Reading an antibody interface one replacement at a time: a HIT family protein

The target is a HIT family protein from Bacteroidota, and the sequence used here may be one domain of it. HIT proteins are named for a histidine triad motif and typically act on nucleotides.

Target sequence: MASIFTKIINGEIPSYKIAENDQYIAILDAFPLVEGHVLVIPKQEVDKIFDLDKETYSGLMDFAYDIAKAIEKAIPCLRVGVAVVGLEVPHVHVHLVPLNSMDDINFKNPKLQLDSTQMYVIAEKIKSSL

The binder is an antibody Fv, a heavy-chain variable domain (VH) paired with a light-chain variable domain (VL). Numbering runs sequentially along each chain as shown.

Starting design, VH then VL: VH: EVQLVESGGGLVKPGGSLRLSCAASGYDFGFYPMHWVRQAPGKGLEWIGYIDIEYDAAHYNEKFKTRFTISVDKAKNSAYLQMNSLRAEDTAVYYCTRQAYDIPALAYWGQGTLVTVSS VL: DIQMTQSPSSLSASVGDRVTITCRASEDISNNLAWYQQKPGKVPKLLIYDASNLQTGVPSRFSGTGSGTDYTLTISSLQPEDVATYFCQQNRYYPTTFGQGTKLEIK

In silico complex, binder last:
Amino acid sequence: MASIFTKIINGEIPSYKIAENDQYIAILDAFPLVEGHVLVIPKQEVDKIFDLDKETYSGLMDFAYDIAKAIEKAIPCLRVGVAVVGLEVPHVHVHLVPLNSMDDINFKNPKLQLDSTQMYVIAEKIKSSL
Amino acid sequence: EVQLVESGGGLVKPGGSLRLSCAASGYDFGFYPMHWVRQAPGKGLEWIGYIDIEYDAAHYNEKFKTRFTISVDKAKNSAYLQMNSLRAEDTAVYYCTRQAYDIPALAYWGQGTLVTVSS
Amino acid sequence: DIQMTQSPSSLSASVGDRVTITCRASEDISNNLAWYQQKPGKVPKLLIYDASNLQTGVPSRFSGTGSGTDYTLTISSLQPEDVATYFCQQNRYYPTTFGQGTKLEIK
């Protein structure tokens, strides 16, 4: 069964896309910890980030770097935090989280409640800063 | 096809306990938070809480926090609602429900399971 | 907690009528409002999300409007199968809360 991220990449499930190329995609997290929480995802469906070959891994992190710089410009924050967890979805995704305190990257926090208009505006702000 | 099936409802005395189950199928169980909502007979809907399955973090309507516990068994694709110290006002149909991916609203509902708290 | 107040509590209307149901939040919920339909003996069904967006498979005679604290569900031409109780829900703040419901009947 294809992962949720493969379904998004294939257009089966809509998302708030930030950027995309032949190998990678960046989308807003649908269950965000904070405003501007982004997922950077390789189109290749691999479970563990360190099972990616080094070329794909390096390209993923280079892509994430550009997205993080755009987030930093678009979203008020002290810095962008980076995390990889992925115990429940067997498809590599890199979390980019705007931080104003250490608690902002606490994955046990309740998810931020945003409607589709707010999500669209956030995505457009980040895109405009690429 | 997304399916949610509640079970475990029944008659229980005041002060008793009951565990409800929600069997989920047709989607990536660990990715979507699972909500519990109840509806007293002839009344409106009341949100109990949700569990973030990926991070094993439950969040509650404060009204229920001391008496109700939400948990999951990832191997069985099932969520649970443990209800303790039950009262007559807890009599309701209990639903498990989840949102669609990018829609902040409860798009998928189980059939519900009736809990009756009575002497 | 955000209180959601629906009006009216019940109404009767004729087939073909335009029906409106209102929902007022006790504070600004920034369009994070859903409408649900619950037919007799059935489970709730999502109709509208984000105040105005129609869920897939919902007939186009249903529409939602509003902003801030005041929201409206409209059925442009009532059909017999629209007999149900309708609920609004705010999902801006925890705990997410529902209106008490509006029971719609056919005259």
């Amino acid at each position: 069964m294809a992962s949720i991220f493969t379904k998004i990449i294939n257009g089966e499930i809509p998302s708030y896309k930030i950027a995309e190329n032949d190998q990678y995609i960046a989308i807003l997290d649908a269950f965000p910890l904070v405003e501007g929480h982004v997922l950077v995802i390789p189109k290749q469906e691999v479970d563990k980030i360190f099972d990616l070959d080094k070329e794909t891994y390096s390209g993923l992190m280079d892509f994430a770097y550009d997205i993080a710089k755009a987030i930093e410009k678009a979203i008020p924050c002290l810095r962008v935090g980076v995390a990889v967890v992925g115990l429940e979805v067997p498809h590599v995704h890199v979390h980019l989280v705007p931080l104003n305190s250490m608690d902002d990257i606490n994955f046990k926090n309740p998810k931020l409640q945003l409607d589709s208009t707010q999500m669209y505006v956030i995505a457009e702000k980040i895109k405009s800063s690429l | 096809e997304v399916q949610l099936v509640e079970s475990g409802g029944g008659l229980v005395k005041p002060g008793g306990s009951l565990r409800l189950s929600c069997a989920a199928s047709g989607y990536d169980f660990g990715f979507y938070p699972m909500h519990w909502v109840r509806q007293a007979p002839g009344k409106g809907l009341e949100w109990i809480g949700y569990i973030d399955i990926e991070y094993d973090a439950a969040h509650y309507n404060e009204k229920f926090k001391t008496r109700f516990t939400i948990s999951v068994d990832k191997a069985k694709n099932s969520a649970y609602l443990q209800m303790n110290s039950l009262r007559a006002e807890d009599t309701a149909v209990y639903y498990c429900t989840r949102q669609a991916y990018d829609i902040p609203a409860l798009a998928y509902w189980g059939q519900g399971t009736l809990v009756t708290v009575s002497s | 907690d955000i209180q959601m107040t629906q009006s009216p509590s019940s109404l009767s209307a004729s087939v073909g009528d335009r029906v409106t149901i209102t929902c007022r939040a006790s504070e600004d919920i920034s369009n994070n409002l859903a409408w649900y339909q619950q037919k007799p003996g059935k489970v709730p069904k999502l109709l509208i999300y984000d105040a105005s967006n129609l869920q897939t498979g919902v007939p186009s005679r249903f529409s939602g409007t509003g902003s801030g604290t005041d929201y409206t569900l409209t059925i442009s031409s009532l059909q017999p199968e629209d007999v149900a109780t309708y609920f609004c829900q705010q999902n801006r703040y925890y705990p997410t809360t529902f209106g008490q419901g509006t029971k719609l009947e056919i005259k």

Nothing here has been tested at the bench: the structures and the effects on binding are all model predictions.

In the starting pose, VH covers most of the site. Its first CDR loop meets target Ile4, Phe5, Phe31 and Val89. Its second reaches Glu88, Phe107, Lys108 and Lys111, and its third places Tyr101 among Ile4, Ile8, Ile13 and Ala30. VL sits over the stretch from Pro110 to Ser116, largely through hydrogen bonds. Each candidate below starts from the working design, which changes only when a candidate is predicted to be better.

1. The first candidate combines VH Y50W and VH Y55S, both in CDR-H2. Tyr50 hydrogen-bonds to the backbone of target Lys111, and Tyr55 packs against target Phe107. Against the target, the Y50W/Y55S variant is predicted to perform far worse than the working design, which stays as it was. The model settles on no reliable pose, so the new contacts cannot be read. One plausible factor is that serine is too small to replace the tyrosine ring beside Phe107.

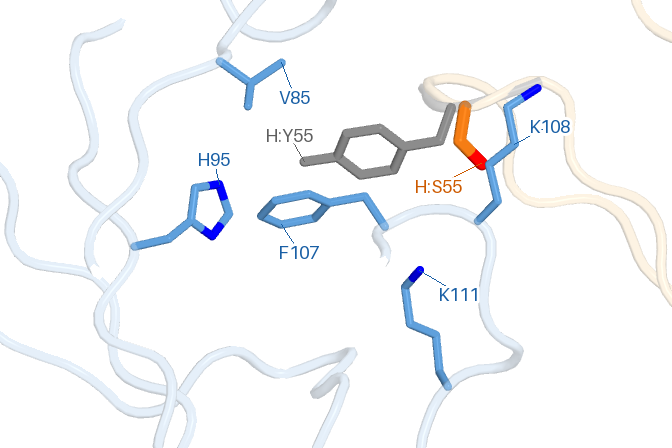
VH Y55S laid onto the earlier design's pose, with the old side chain in gray, the new one in orange and target residues Val85, His95, Phe107, Lys108 and Lys111 in blue. Only one of the repeated predictions is pictured each time, with dashes for its possible hydrogen bonds; the discussion ignores those that don't recur across predictions.

2. Next come VH G30A in CDR-H1 and VL N91L in CDR-L3. Gly30 only grazes target Glu88, while Asn91 hydrogen-bonds to target Gln113 through both its backbone and its side chain. Together, G30A and N91L seem not to matter for predicted binding, and the working design is kept. Ala30 now packs against Glu88, but Leu91 makes only slight contact with Gln113. The contacts alone do not explain why losing those hydrogen bonds costs so little.

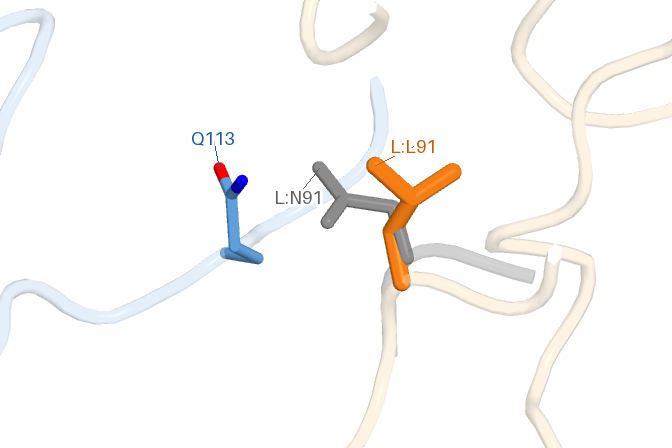
VL N91L beside target residue Gln113.

3. This candidate carries VH E54S in CDR-H2 and VL R92S in CDR-L3. Glu54 packs against target Glu88, and Arg92 hydrogen-bonds to the backbone of target Gln113. The predicted consequence of E54S/R92S for complex formation is no real difference, so neither replacement is carried forward. Ser54 still packs on Glu88, and VH Tyr55 gains a hydrogen bond to it, but VH Lys74 loses its salt bridge there. Ser92 has no lasting contact with the target. Removing one of two neighboring negative charges at Glu88 may offset some of the losses.

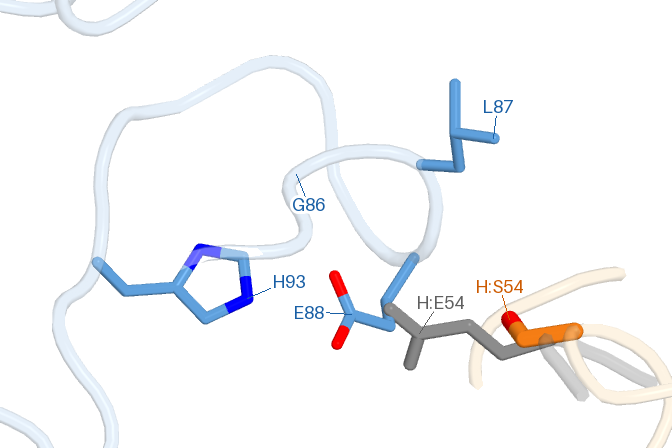
VH E54S with target residues Gly86, Leu87, Glu88 and His93.

4. Three tyrosines change here: VH Y50L, VH Y55R and VL Y94K. The first two have the roles described above; Tyr94, in CDR-L3, packs on target Pro110 and Gln113 and hydrogen-bonds to the backbone of Lys111. Against the target, this triple variant is predicted to perform far worse than the working design, which remains in place. Again no dependable pose emerges. Arginine and lysine bring positive charge toward a patch that already holds Lys108 and Lys111, a likely source of repulsion, though the three effects cannot be separated.

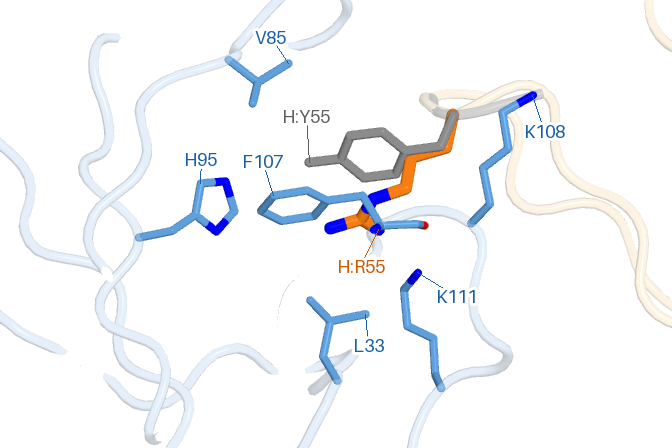
VH Y55R laid onto the earlier design's pose, with target residues Leu33, Val85, His95, Phe107, Lys108 and Lys111.

5. The next candidate joins VH D28K and Y32F in CDR-H1 with VH D102Y in CDR-H3. Asp28 hydrogen-bonds to the backbone of target Ile4, Tyr32 packs on target Phe31, and Asp102 packs on target Pro14. The combination seems to help predicted binding, and all three replacements enter the working design. Lys28 gives up the Ile4 bond and lies near Glu88, while Phe32 keeps its packing on Phe31. Tyr102 packs on Pro14, Ser15, Tyr16, Ala30 and Met119 and hydrogen-bonds to the backbone of Leu28. Most of the new contact comes from that larger aromatic side chain, but this test does not isolate its share of the gain.

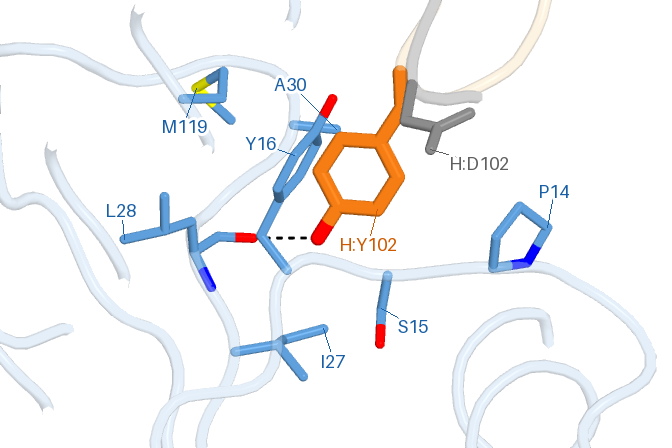
VH D102Y with target residues Pro14, Ser15, Tyr16, Ile27, Leu28, Ala30 and Met119.

6. VH Y102R now meets VL N91Q and VL Y94F. Tyr102 has the broad contacts just described, Asn91 hydrogen-bonds to target Gln113, and Tyr94 packs on Pro110 and Gln113 while hydrogen-bonding to Gln113 and the backbone of Lys111. The predicted consequence for complex formation is a large loss, and the working design is unchanged. The model gives no trustworthy pose. A charged, non-aromatic arginine probably fits poorly where Tyr102 packs, but the two light-chain replacements may also contribute.

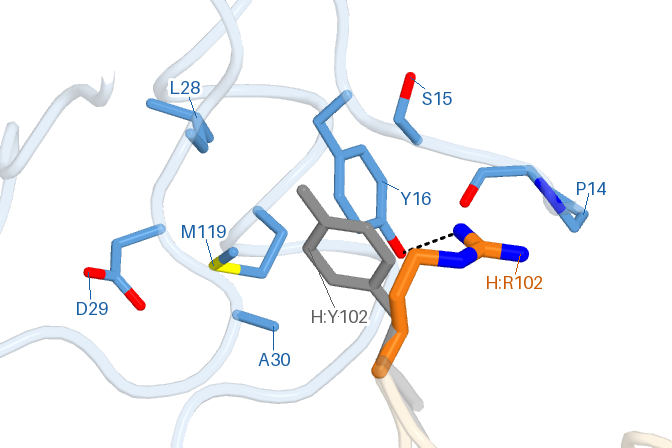
VH Y102R with target residues Pro14, Ser15, Tyr16, Leu28, Asp29, Ala30 and Met119.

7. VH P104N in CDR-H3 is paired with VL S30E in CDR-L1. Pro104 lightly touches target Leu114 and Asp115, and Ser30 lightly touches Asp115 and Gln118. Against the target, the P104N/S30E variant is predicted to perform better than the working design, and both replacements are kept. Glu30 hydrogen-bonds to Gln118, whereas Asn104 still makes only marginal contact, now with Gln113 and Leu114. Elsewhere, VL Asn32 loses a hydrogen bond to the backbone of Gln113. The new polar contact at Gln118 may help, but the pair was not split.

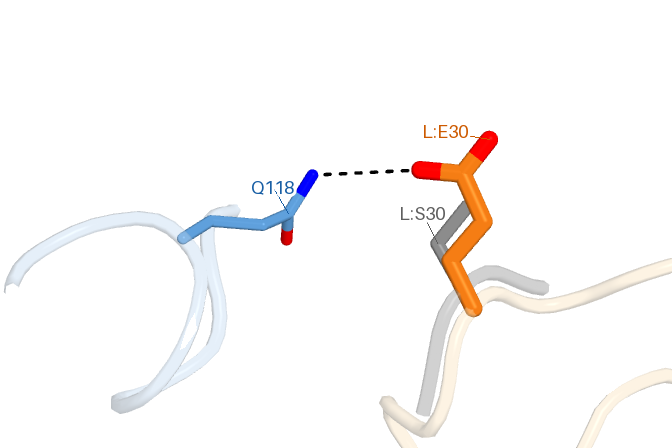
VL S30E beside target residue Gln118.

8. This candidate has VH H59S in CDR-H2, VH Y102R and VL Y94N. His59 hydrogen-bonds to the backbone of target Lys108 and packs on Asn109 and Pro110; Tyr102 and Tyr94 hold the positions already described. The trio seems to hurt predicted binding badly, and the working design stands. No pose is clear enough to interpret. All three replacements remove a ring that packs on the target, which is a reasonable suspicion for the loss rather than a demonstrated cause.

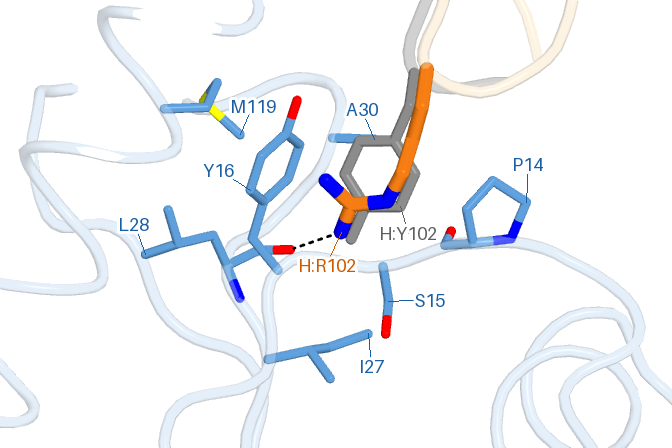
VH Y102R with target residues Pro14, Ser15, Tyr16, Ile27, Leu28, Ala30 and Met119.

9. VH A57W in CDR-H2 comes with VL N31E in CDR-L1. Ala57 packs on target Lys108, and Asn31 lightly touches target Asp115. The predicted consequence of A57W/N31E for complex formation is a loss, so the working design is retained. Trp57 actually gains contact, packing on Lys108, Asn109 and Pro110 and hydrogen-bonding to the backbone of Lys108. Glu31, however, sits close to Asp115, and repulsion between the two negative charges may outweigh that gain.

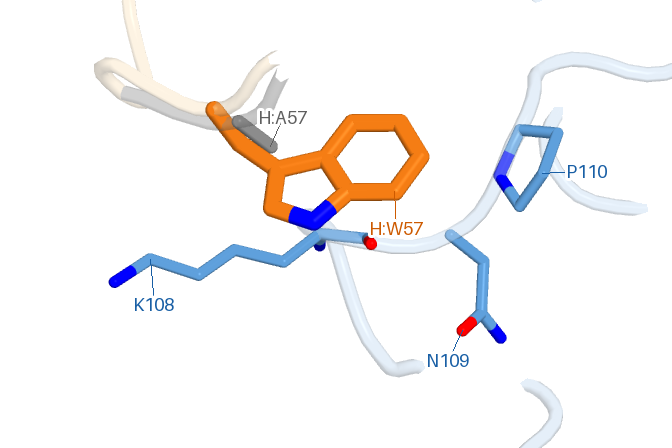
VH A57W with target residues Lys108, Asn109 and Pro110.

10. Two neighbors in CDR-L1 change together: VL E30P and VL N31R. Glu30 hydrogen-bonds to target Gln118, and Asn31 lightly touches Asp115. Against the target, the E30P/N31R variant is predicted to perform better than the working design, and both replacements are carried forward. Pro30 gives up the Gln118 bond, while Arg31 packs on Asp115 and forms a hydrogen bond to it through its own backbone. VH Asn104 now packs on Gln113 and hydrogen-bonds to the backbone of Leu114. A positive side chain beside negative Asp115 is a likely benefit, though Pro30 may contribute too.

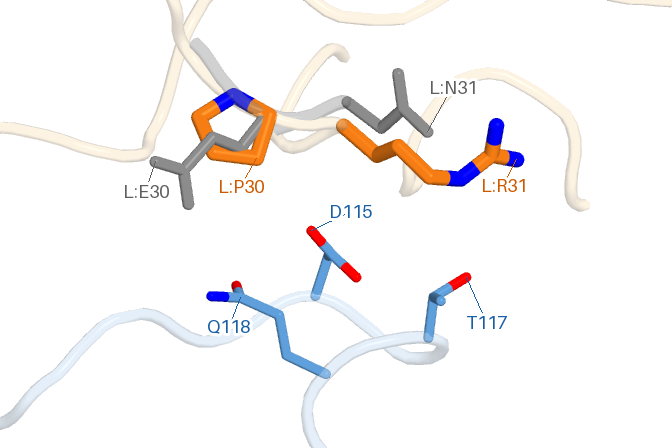
VL E30P and N31R with target residues Asp115, Thr117 and Gln118.

11. VL R31E is tried with VL R92M. Arg31 packs on target Asp115, and Arg92 hydrogen-bonds to the backbone of Gln113. Together they seem to hurt predicted binding, and the working design holds. Glu31 finds a hydrogen bond to Thr117 but brings its negative charge close to Asp115, and Met92 only skims Gln113. Charge repulsion at Asp115 is the likelier problem, with the lost Arg92 bond a possible second one.

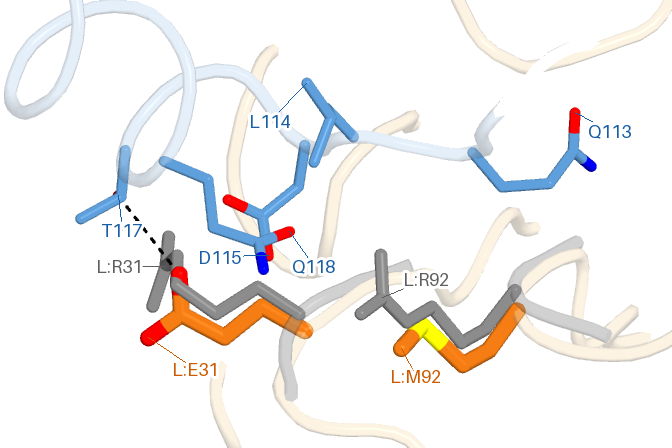
VL R31E and R92M with target residues Gln113, Leu114, Asp115, Thr117 and Gln118.

12. VL R31N is combined with VL N53T in CDR-L2. Arg31 has the Asp115 contacts noted above, and Asn53 hydrogen-bonds to target Ser116. The predicted consequence for complex formation is a loss, and neither replacement is adopted. Asn31 has only slight contact with Asp115, and Thr53 has no steady contact at all. Losing the positive charge near Asp115 fits the result, as does losing the Ser116 bond.

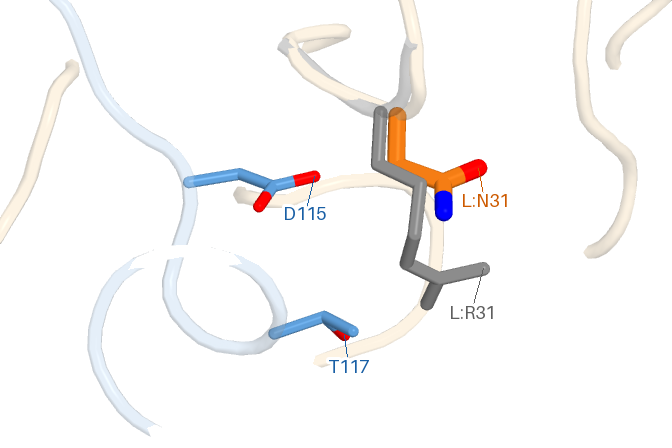
VL R31N with target residues Asp115 and Thr117.

13. Two adjacent CDR-H3 tyrosines change: VH Y101R and VH Y102H. Tyr101 packs on target Ile4, Ile8, Ala30 and Phe31, while Tyr102 spans Pro14 to Tyr16, Ala30 and Met119. Against the target, the Y101R/Y102H variant is predicted to perform worse than the working design, which is kept. Arg101 retains only Ile4 and Ala30. His102 packs on Tyr16 and Ala30 and hydrogen-bonds to the backbone of Pro14. The reduced packing, particularly on greasy residues, probably matters.

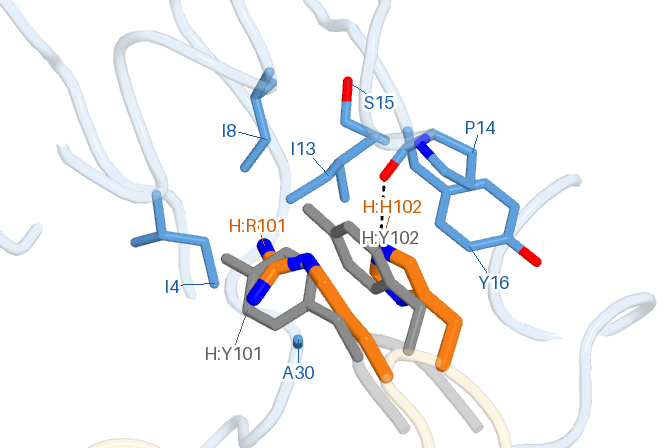
VH Y101R and Y102H with target residues Ile4, Ile8, Ile13, Pro14, Ser15, Tyr16 and Ala30.

14. VH G30K, VH Y101K and VL D50P form the next candidate. Gly30 grazes target Glu88, Tyr101 packs as before, and Asp50, in CDR-L2, packs on Asp115 and hydrogen-bonds to the side chain and backbone of Ser116. The trio seems to hurt predicted binding severely, and the working design survives. There is no pose firm enough to describe. A charged lysine is probably a poor substitute for Tyr101 among Ile4, Ile8 and Phe31, although D50P also removes a hydrogen-bonding side chain.

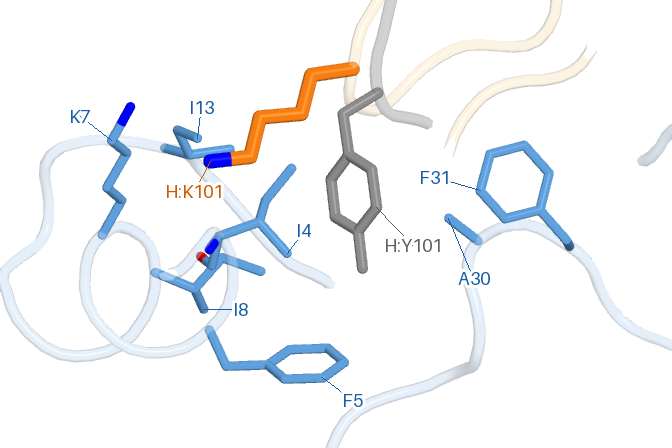
VH Y101K laid onto the earlier design's pose, with target residues Ile4, Phe5, Lys7, Ile8, Ile13, Ala30 and Phe31.

15. The last candidate puts glycine at two CDR-L3 positions, VL R92G and VL Y93G. Arg92 hydrogen-bonds to the backbone of target Gln113, and Tyr93 touches Gln113 lightly. The predicted consequence for complex formation is a loss, so the working design is not replaced. Neither glycine keeps a steady contact, and nearby Arg31 and Asn91 also lose contacts. Two side chains disappear at once, and glycine's flexibility may loosen the loop as well.

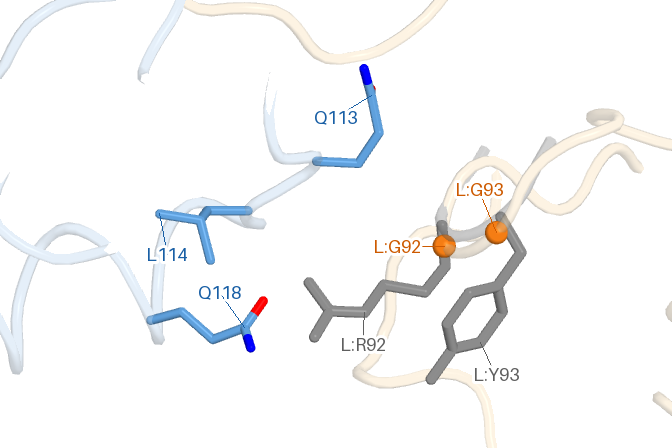
VL R92G and Y93G with target residues Gln113, Leu114 and Gln118.

The best design overall is therefore the one reached with E30P/N31R. Relative to the start it carries VH D28K, Y32F, D102Y and P104N, plus VL S30P and N31R, and it is predicted to bind far better than the starting design.

Final design, VH then VL: VH: EVQLVESGGGLVKPGGSLRLSCAASGYKFGFFPMHWVRQAPGKGLEWIGYIDIEYDAAHYNEKFKTRFTISVDKAKNSAYLQMNSLRAEDTAVYYCTRQAYYINALAYWGQGTLVTVSS VL: DIQMTQSPSSLSASVGDRVTITCRASEDIPRNLAWYQQKPGKVPKLLIYDASNLQTGVPSRFSGTGSGTDYTLTISSLQPEDVATYFCQQNRYYPTTFGQGTKLEIK

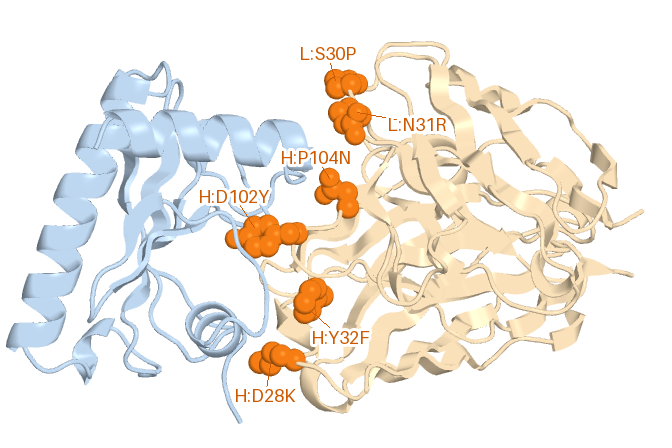
The whole final complex, with the target in pale blue, the binder in pale orange and the side chains that differ from the start as orange spheres.

What does this target want from a binder? The predictions favor aromatic side chains in CDR-H3. VH Tyr101 serves the greasy patch of Ile4, Ile8, Ala30 and Phe31, and VH Tyr102 covers Pro14 to Tyr16, Ala30 and Met119. Every candidate that puts a positive charge at either position is predicted to be worse, always alongside other replacements.

In CDR-H2, the safest reading is to keep Tyr50, Tyr55 and His59, which meet Lys111, Phe107 and the Lys108 to Pro110 stretch. Candidates that alter them fare far worse, but never through a single replacement. More contact is not automatically better, as the A57W candidate shows.

On the light chain, position 31 favors a positive side chain near Asp115. Arginine appears in the improved design, both candidates that remove it lose ground, and glutamate accompanies a loss each time it is tried. Polar Asn53 and Asp50 are worth keeping for Ser116, and Tyr94 for Pro110, Gln113 and Lys111, though none was tested alone. Arg92 is less certain: serine there is tolerated in one pairing, while methionine and glycine appear in losing ones.

Near Glu88, a positive residue such as VH Lys28 or Lys74 makes chemical sense, but its separate value remains open. The predictions advise against placing negative charge by Asp115, adding positive charge around Lys108 and Lys111, or trading the CDR-H3 tyrosines for charged side chains.